Researcher: The target is the toxin MazF from Pseudomonadota: MRRGDLVSLPLATVDGAPRLALVIQSDLFAAHPSVTILPVTHEVRNTPLFRVPVNPGERNGLDKPCEVMADKAQTVARSTVGDLLGHLAEEDMLAVSRALAVFLGVV

The starting nanobody, numbered sequentially like the target, is: QVQLVESGGALVQPGGSLRLSCAASGFTISGGVVRWYRQAPGKEREWVAGMGSGGGYKSYEDSVKGRFTISRDDARNTVYLQMNSLKPEDTAVYYCNVYSRDSYWGQGTQVTVSS

Structure prediction before any mutation:
Amino acid sequence: MRRGDLVSLPLATVDGAPRLALVIQSDLFAAHPSVTILPVTHEVRNTPLFRVPVNPGERNGLDKPCEVMADKAQTVARSTVGDLLGHLAEEDMLAVSRALAVFLGVV
Amino acid sequence: QVQLVESGGALVQPGGSLRLSCAASGFTISGGVVRWYRQAPGKEREWVAGMGSGGGYKSYEDSVKGRFTISRDDARNTVYLQMNSLKPEDTAVYYCNVYSRDSYWGQGTQVTVSS
Repeated sequence: MRRGDLVSLPLATVDGAPRLALVIQSDLFAAHPSVTILPVTHEVRNTPLFRVPVNPGERNGLDKPCEVMADKAQTVARSTVGDLLGHLAEEDMLAVSRALAVFLGVV
Repeated sequence: QVQLVESGGALVQPGGSLRLSCAASGFTISGGVVRWYRQAPGKEREWVAGMGSGGGYKSYEDSVKGRFTISRDDARNTVYLQMNSLKPEDTAVYYCNVYSRDSYWGQGTQVTVSS
């Protein structure tokens, strides 16, 4: 499990399906017993300051357009993370990192 | 030696069906994301289908939805693509991919749909 991986959270369901999440925790902390993620939603609102649009792509495992919720960072136990679905492209991860930095006030 | 080997590509008439196989050796597909790509002559390689490590999440490129089905058999270390209602535009070399810690590629199998 690496920063940029798209995973499922089987204990957090949306419409009867496991919630999607994007791993944003640095790989430097891969041994930490928890992991920090951003939720991923199929409910598209086009609010670009803290919702990052991501389309189905070569390696990300998405089958329809989604938004990464940069305003909803959560920390969960690594044992609650389900399946690996894919990995976001570098340009999408850059957009996520920028949105998160803006939301958190670190820029 | 780490290897992915696709098989099952053939010449088939429009409306026909094929089942592609992708056998892994030297590593396990268990815990990895499995994917199929295709490349038609003179075109860029495009993603076709993917399946998450638990087998419960499947995704497909729009033009193949309802016609193609990705599956995996982790015990046999093999990935499959069932292709139904084949069309001439499905003609391509089909590549298997497995993503985990590393990304592994096969060498491809030719599918030709022609009357």

Modeller: Every structure and binding outcome here is a computational prediction, not a measurement.

Researcher: What is the expected affinity change for the nanobody mutant G52P/G54Y?

Modeller: A large decrease. In CDR2, G52 grazes target L84 and L85, and G54's backbone hydrogen-bonds to target D83. The mutant has no reliable pose. Replacing both glycines may stiffen or crowd the loop.

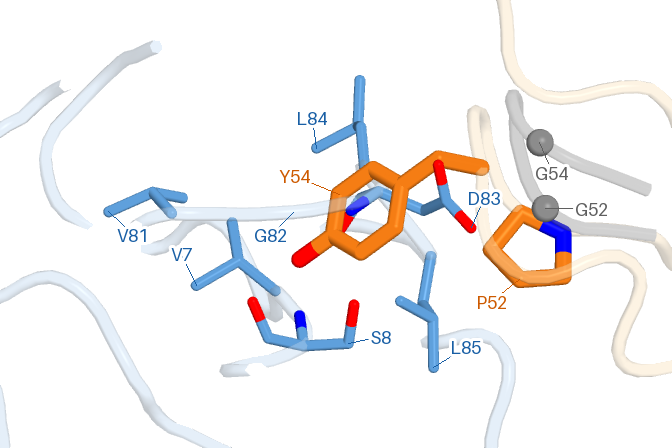
G52P/G54Y overlaid on the starting pose near target D83 to L85, with old side chains gray, new ones orange and target residues blue. In every panel, a dashed line is a polar contact in that particular model; the discussion ignores those that don't recur across predictions.

Researcher: Is G54Q/Y57F predicted to bind more tightly or more loosely?

Modeller: About equally, so the starting design remains the template. Q54 adds a hydrogen bond to the target's G82 backbone. Binder Y57 rests on target L85, while F57 also reaches S8, P18, L20 and D83. The extra contacts bring no clear gain.

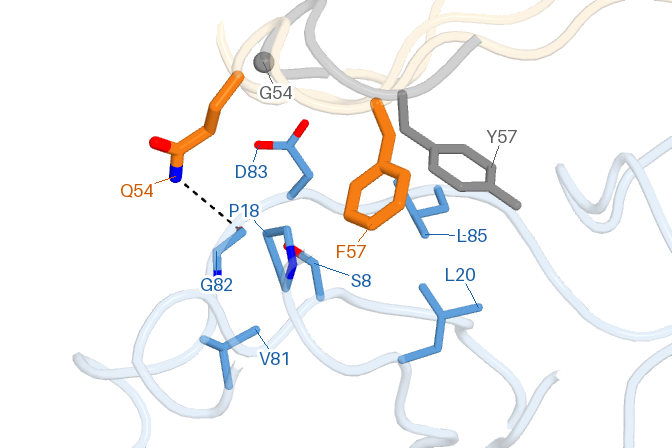
G54Q/Y57F beside target P18, L20, G82, D83 and L85.

Researcher: Does the model favor K58G?

Modeller: No, it fares worse. K58, in CDR2, only brushes target D63, yet the mutant has no dependable pose. So faint a contact hardly explains that; glycine may loosen the backbone.

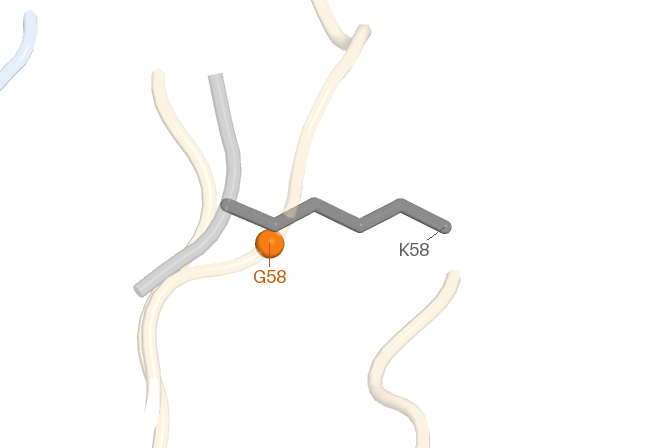
K58G overlaid on the template's pose, with no target residue close enough to draw.

Researcher: What affinity change is expected for G54R/Y57L?

Modeller: A decrease. The template touches target D83 and L85 through these positions, but the mutant's placement is uncertain. Leucine may be a poor substitute for a flat ring, though arginine could also be responsible.

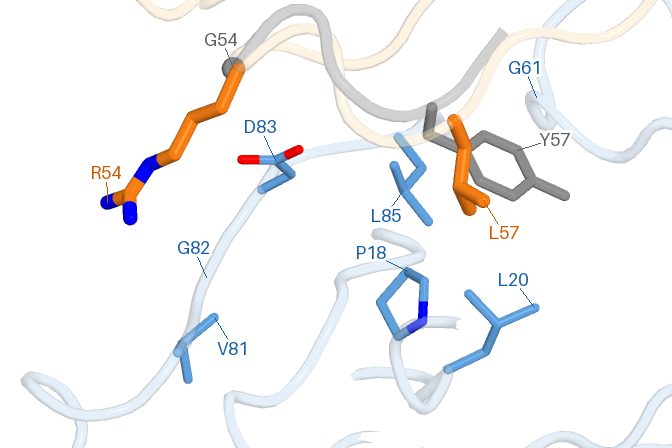
G54R/Y57L near target P18, L20, D83 and L85.

Researcher: Is G54N tighter or looser in the prediction?

Modeller: Neither. N54 keeps glycine's backbone bond and adds hydrogen bonds to target D83 and the G82 backbone. Binder residues 55 to 57 also engage D83, while binder Y99 loses its bond to target H87. The changes may cancel.

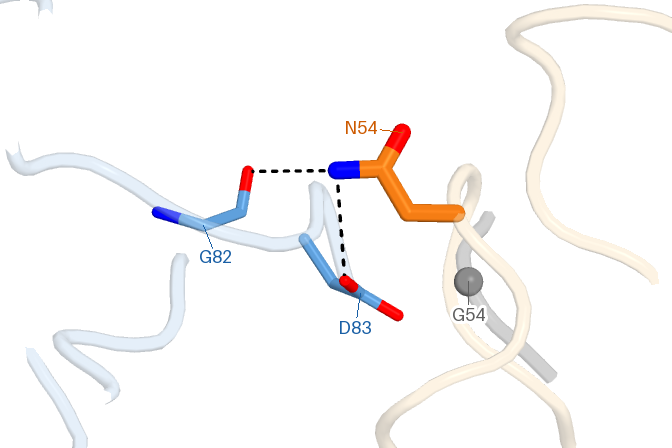
G54N beside target G82 and D83.

Researcher: Is S53G predicted to bind better?

Modeller: No, worse. S53, in CDR2, hydrogen-bonds to the target's L84 backbone through both its own backbone and its side chain. Glycine yields no trustworthy pose, suggesting that a side chain here helps anchor the loop.

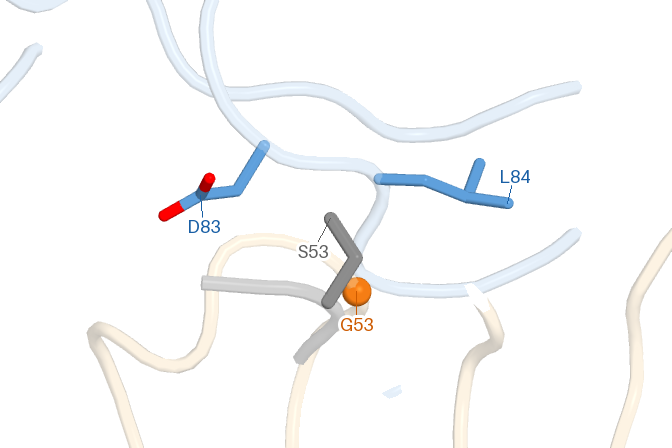
S53G overlaid on the template's pose beside target D83 and L84.

Researcher: What is the expected effect of G56T/S103I on affinity?

Modeller: An increase, making this the template. Neither original residue has a lasting target contact. Now T56, in CDR2, bonds to target D83 through backbone and hydroxyl, and I103, in CDR3, lies against target R59. Binder G55 and Y57 also gain backbone bonds to D83. Either mutation could supply the benefit.

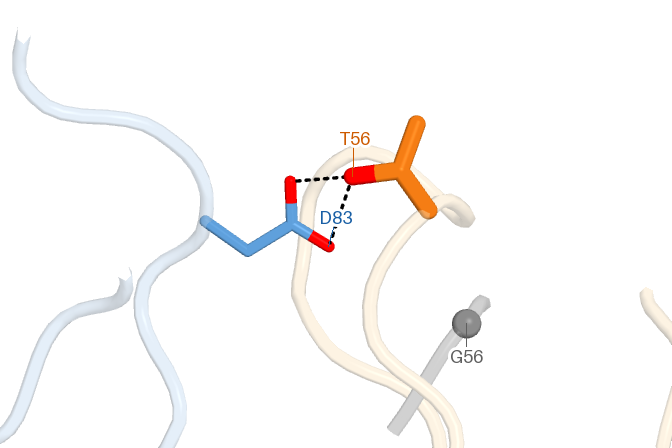
G56T beside target D83.

Researcher: Does G54K tighten or loosen predicted binding?

Modeller: It tightens it and is carried forward. Lysine keeps the backbone bond to target D83, lies along G82 and D83, and hydrogen-bonds to the V81 and G82 backbones. Its flexible amine suits backbone carbonyls. Charge alone is a doubtful explanation, since the mutant containing R54 fares worse, albeit with Y57L on an earlier template.

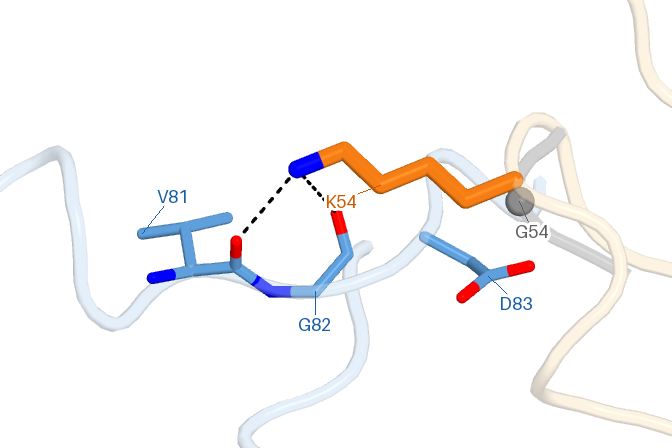
G54K beside target V81, G82 and D83.

Researcher: Does R35L/S53I improve predicted binding?

Modeller: No, it is far worse, with no reliable pose. R35, in CDR1, bonds to the target's E58 and L85 backbones, and binder S53 to that of L84. Hydrocarbon side chains cannot make such bonds, which may explain the loss.

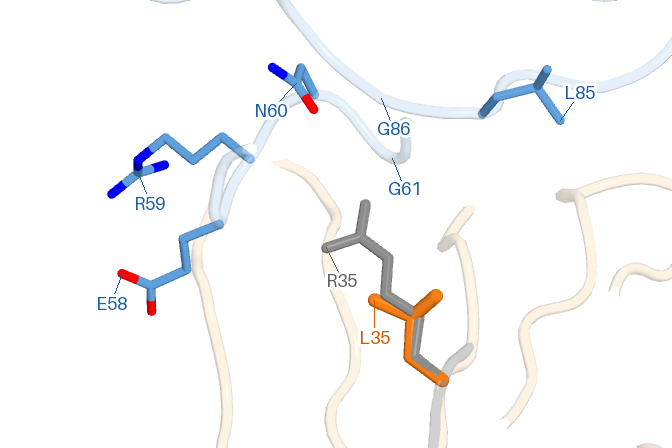
R35L overlaid on the template's pose near target E58, R59 and L85.

Researcher: How is affinity expected to change with G55E/Y99D?

Modeller: It falls. E55 keeps the backbone bond to target D83 but puts one acid near another. In CDR3, Y99 bonds to target R2 and covers G86 and H87; D99 trades these contacts for a salt bridge with target R59. That apparently fails to offset the lost ring or the acid at 55.

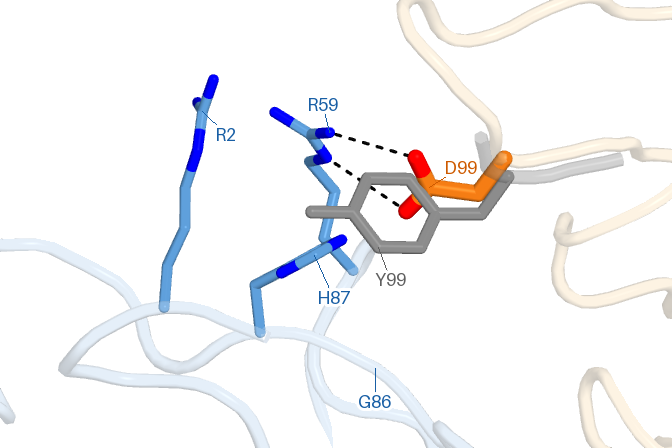
Y99D among target R2, R59, G86 and H87.

Researcher: Tighter or looser for S53D, by prediction?

Modeller: Tighter, and it joins the template. Aspartate keeps serine's hydrogen bonds and packing with target L84. However, it sits near the like-charged target D83, and binder K54 loses its bond to target V81. The contacts do not explain the gain.

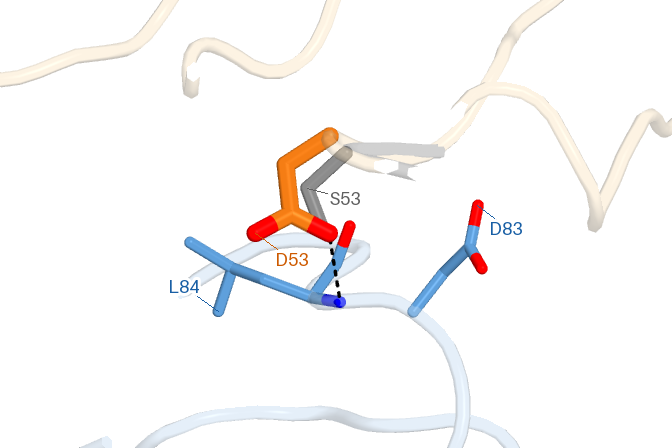
S53D beside target D83 and L84.

Researcher: Is G52N/Y99H expected to bind better?

Modeller: No, far worse, and its pose is uncertain. Binder G52 skims target D83 to L85, while Y99 covers target G86 and H87. Both mutants that replace G52 fare badly, hinting at little room there, but each carries a second mutation.

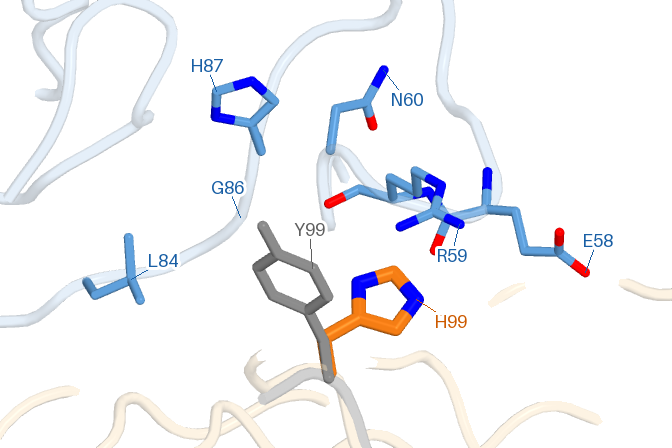
Y99H overlaid on the template's pose near target R59, G86 and H87.

Researcher: What affinity change is predicted for Y57S/N97F?

Modeller: A large decrease. Binder Y57 now spans target S8, P18, L20, D83 and L85, whereas serine retains only D83. In CDR3, N97 has no persistent contact and F97 merely grazes target E58 and R59. Uncovering the largely hydrophobic patch under Y57 is the likelier cause.

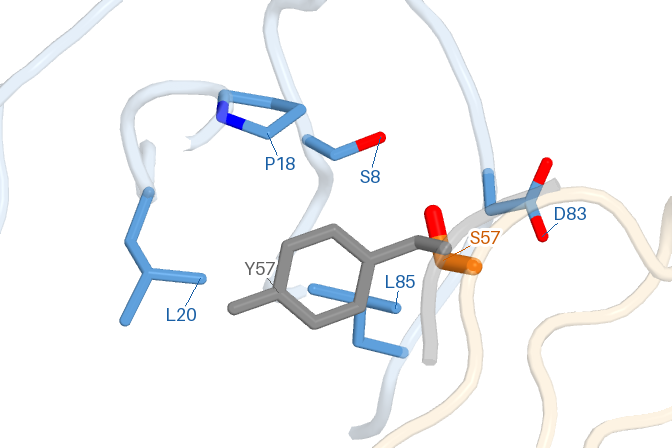
Y57S beside target S8, P18, L20, D83 and L85.

Researcher: Does Y57D/Y99G model as tighter or looser?

Modeller: Much looser. D57 bonds to target S8 but abandons P18 and L20 and brings negative charge near D83. G99 leaves target G86 and H87 uncovered, and binder R35 loses its bonds to the target's E58 and L85 backbones. Removing both rings probably sacrifices too much packing.

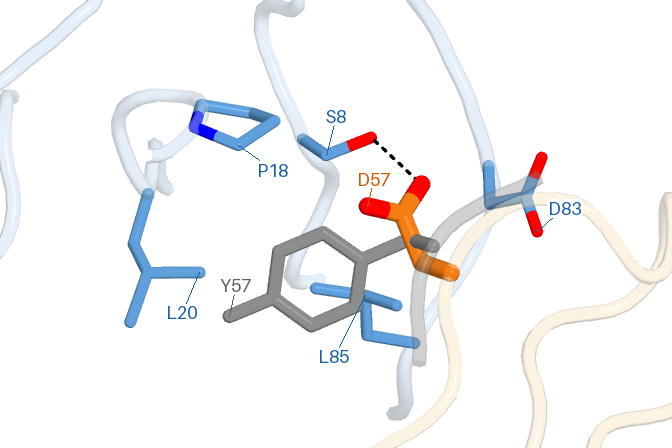
Y57D beside target S8, P18, L20, D83 and L85.

Researcher: Does D53L/Y99G bind better in the model?

Modeller: No, worse. L53 keeps the backbone pairing with target L84 but cannot make aspartate's side-chain bond, and G99 again gives up target G86 and H87. The drop is smaller than with Y57D/Y99G, consistent with an important ring at 57.

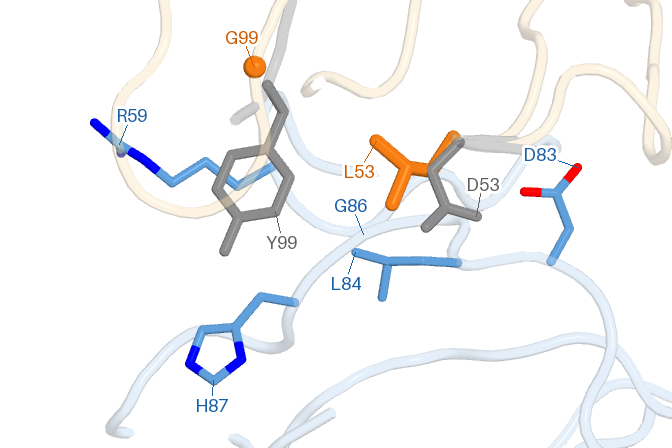
D53L/Y99G near target D83, L84, G86 and H87.

Researcher: What is the expected affinity change for R35K?

Modeller: A decrease. Arginine bonds to the target's E58, R59 and L85 backbones, while lysine only brushes G57, E58 and G61. Binder framework residue W105 also loses its hold on target E58. The charge is unchanged, so arginine's branched set of hydrogen-bond donors probably matters.

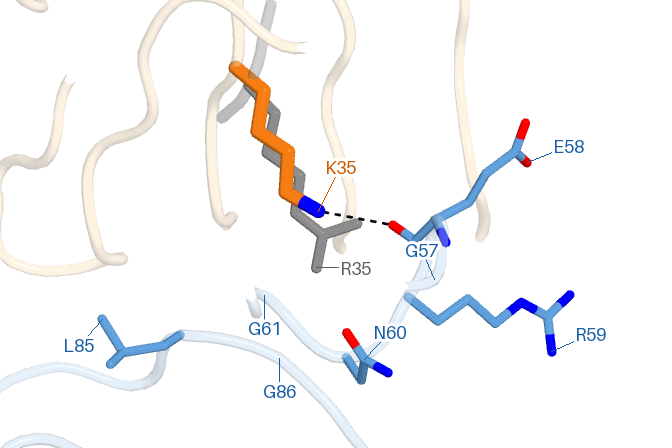
R35K near target G57, E58, R59, G61 and L85.

Researcher: Is K58I/Y99F predicted to be tighter or looser?

Modeller: Tighter, and both mutations are kept. F99 covers target G86 and H87 as tyrosine does, so the hydroxyl seems dispensable. Neither K58 nor I58 maintains a target contact. The contacts leave the gain unexplained, and neither mutation can be singled out.

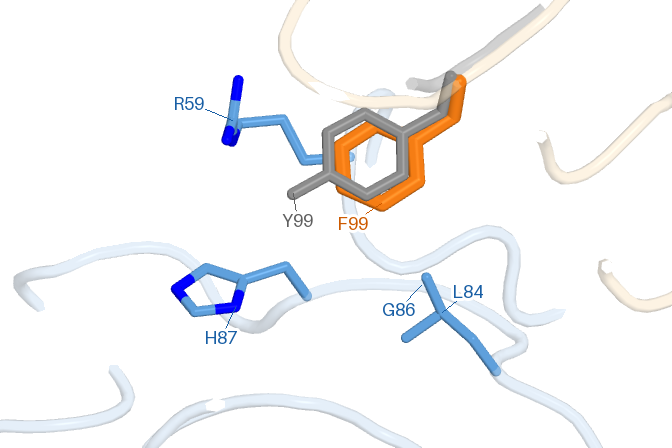
Y99F near target R59, L84, G86 and H87.

Researcher: Which design is best overall?

Modeller: The one carrying S53D/G54K/G56T/K58I/Y99F/S103I, which has a confidently modelled interface and is predicted to bind far better than the start: QVQLVESGGALVQPGGSLRLSCAASGFTISGGVVRWYRQAPGKEREWVAGMGDKGTYISYEDSVKGRFTISRDDARNTVYLQMNSLKPEDTAVYYCNVFSRDIYWGQGTQVTVSS

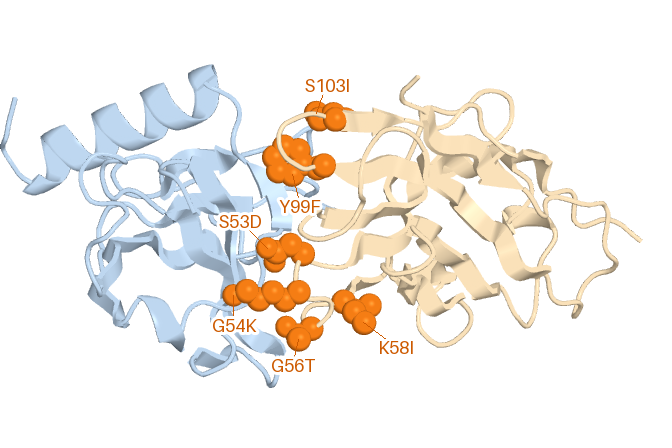
The final complex, with the target pale blue, the binder pale orange and the changed side chains as orange spheres.

Researcher: What does this target want from a binder?

Modeller: The predictions favor a CDR2 loop that surrounds target D83 with hydrogen bonds from positions 54 to 57. They favor aspartate at 53 bonding to the target's L84 backbone and lysine at 54 reaching that of G82. Threonine at 56 and isoleucine at 103, which meets target E58 and R59, are supported as a pair.

Aromatic rings appear to suit 57, over target P18, L20 and L85, and 99, over target G86 and H87, where phenylalanine does best alongside I58. Binder R35 bridges the target's E58, R59 and L85 backbones, while binder V33, W47 and W105 add packing.

The predictions disfavor lysine at 35 and glycine at 53 or 58. Less certainly, because the mutations come in pairs, they argue against replacing G52, putting hydrophobic side chains at 35 or 53, or removing the rings at 57 and 99.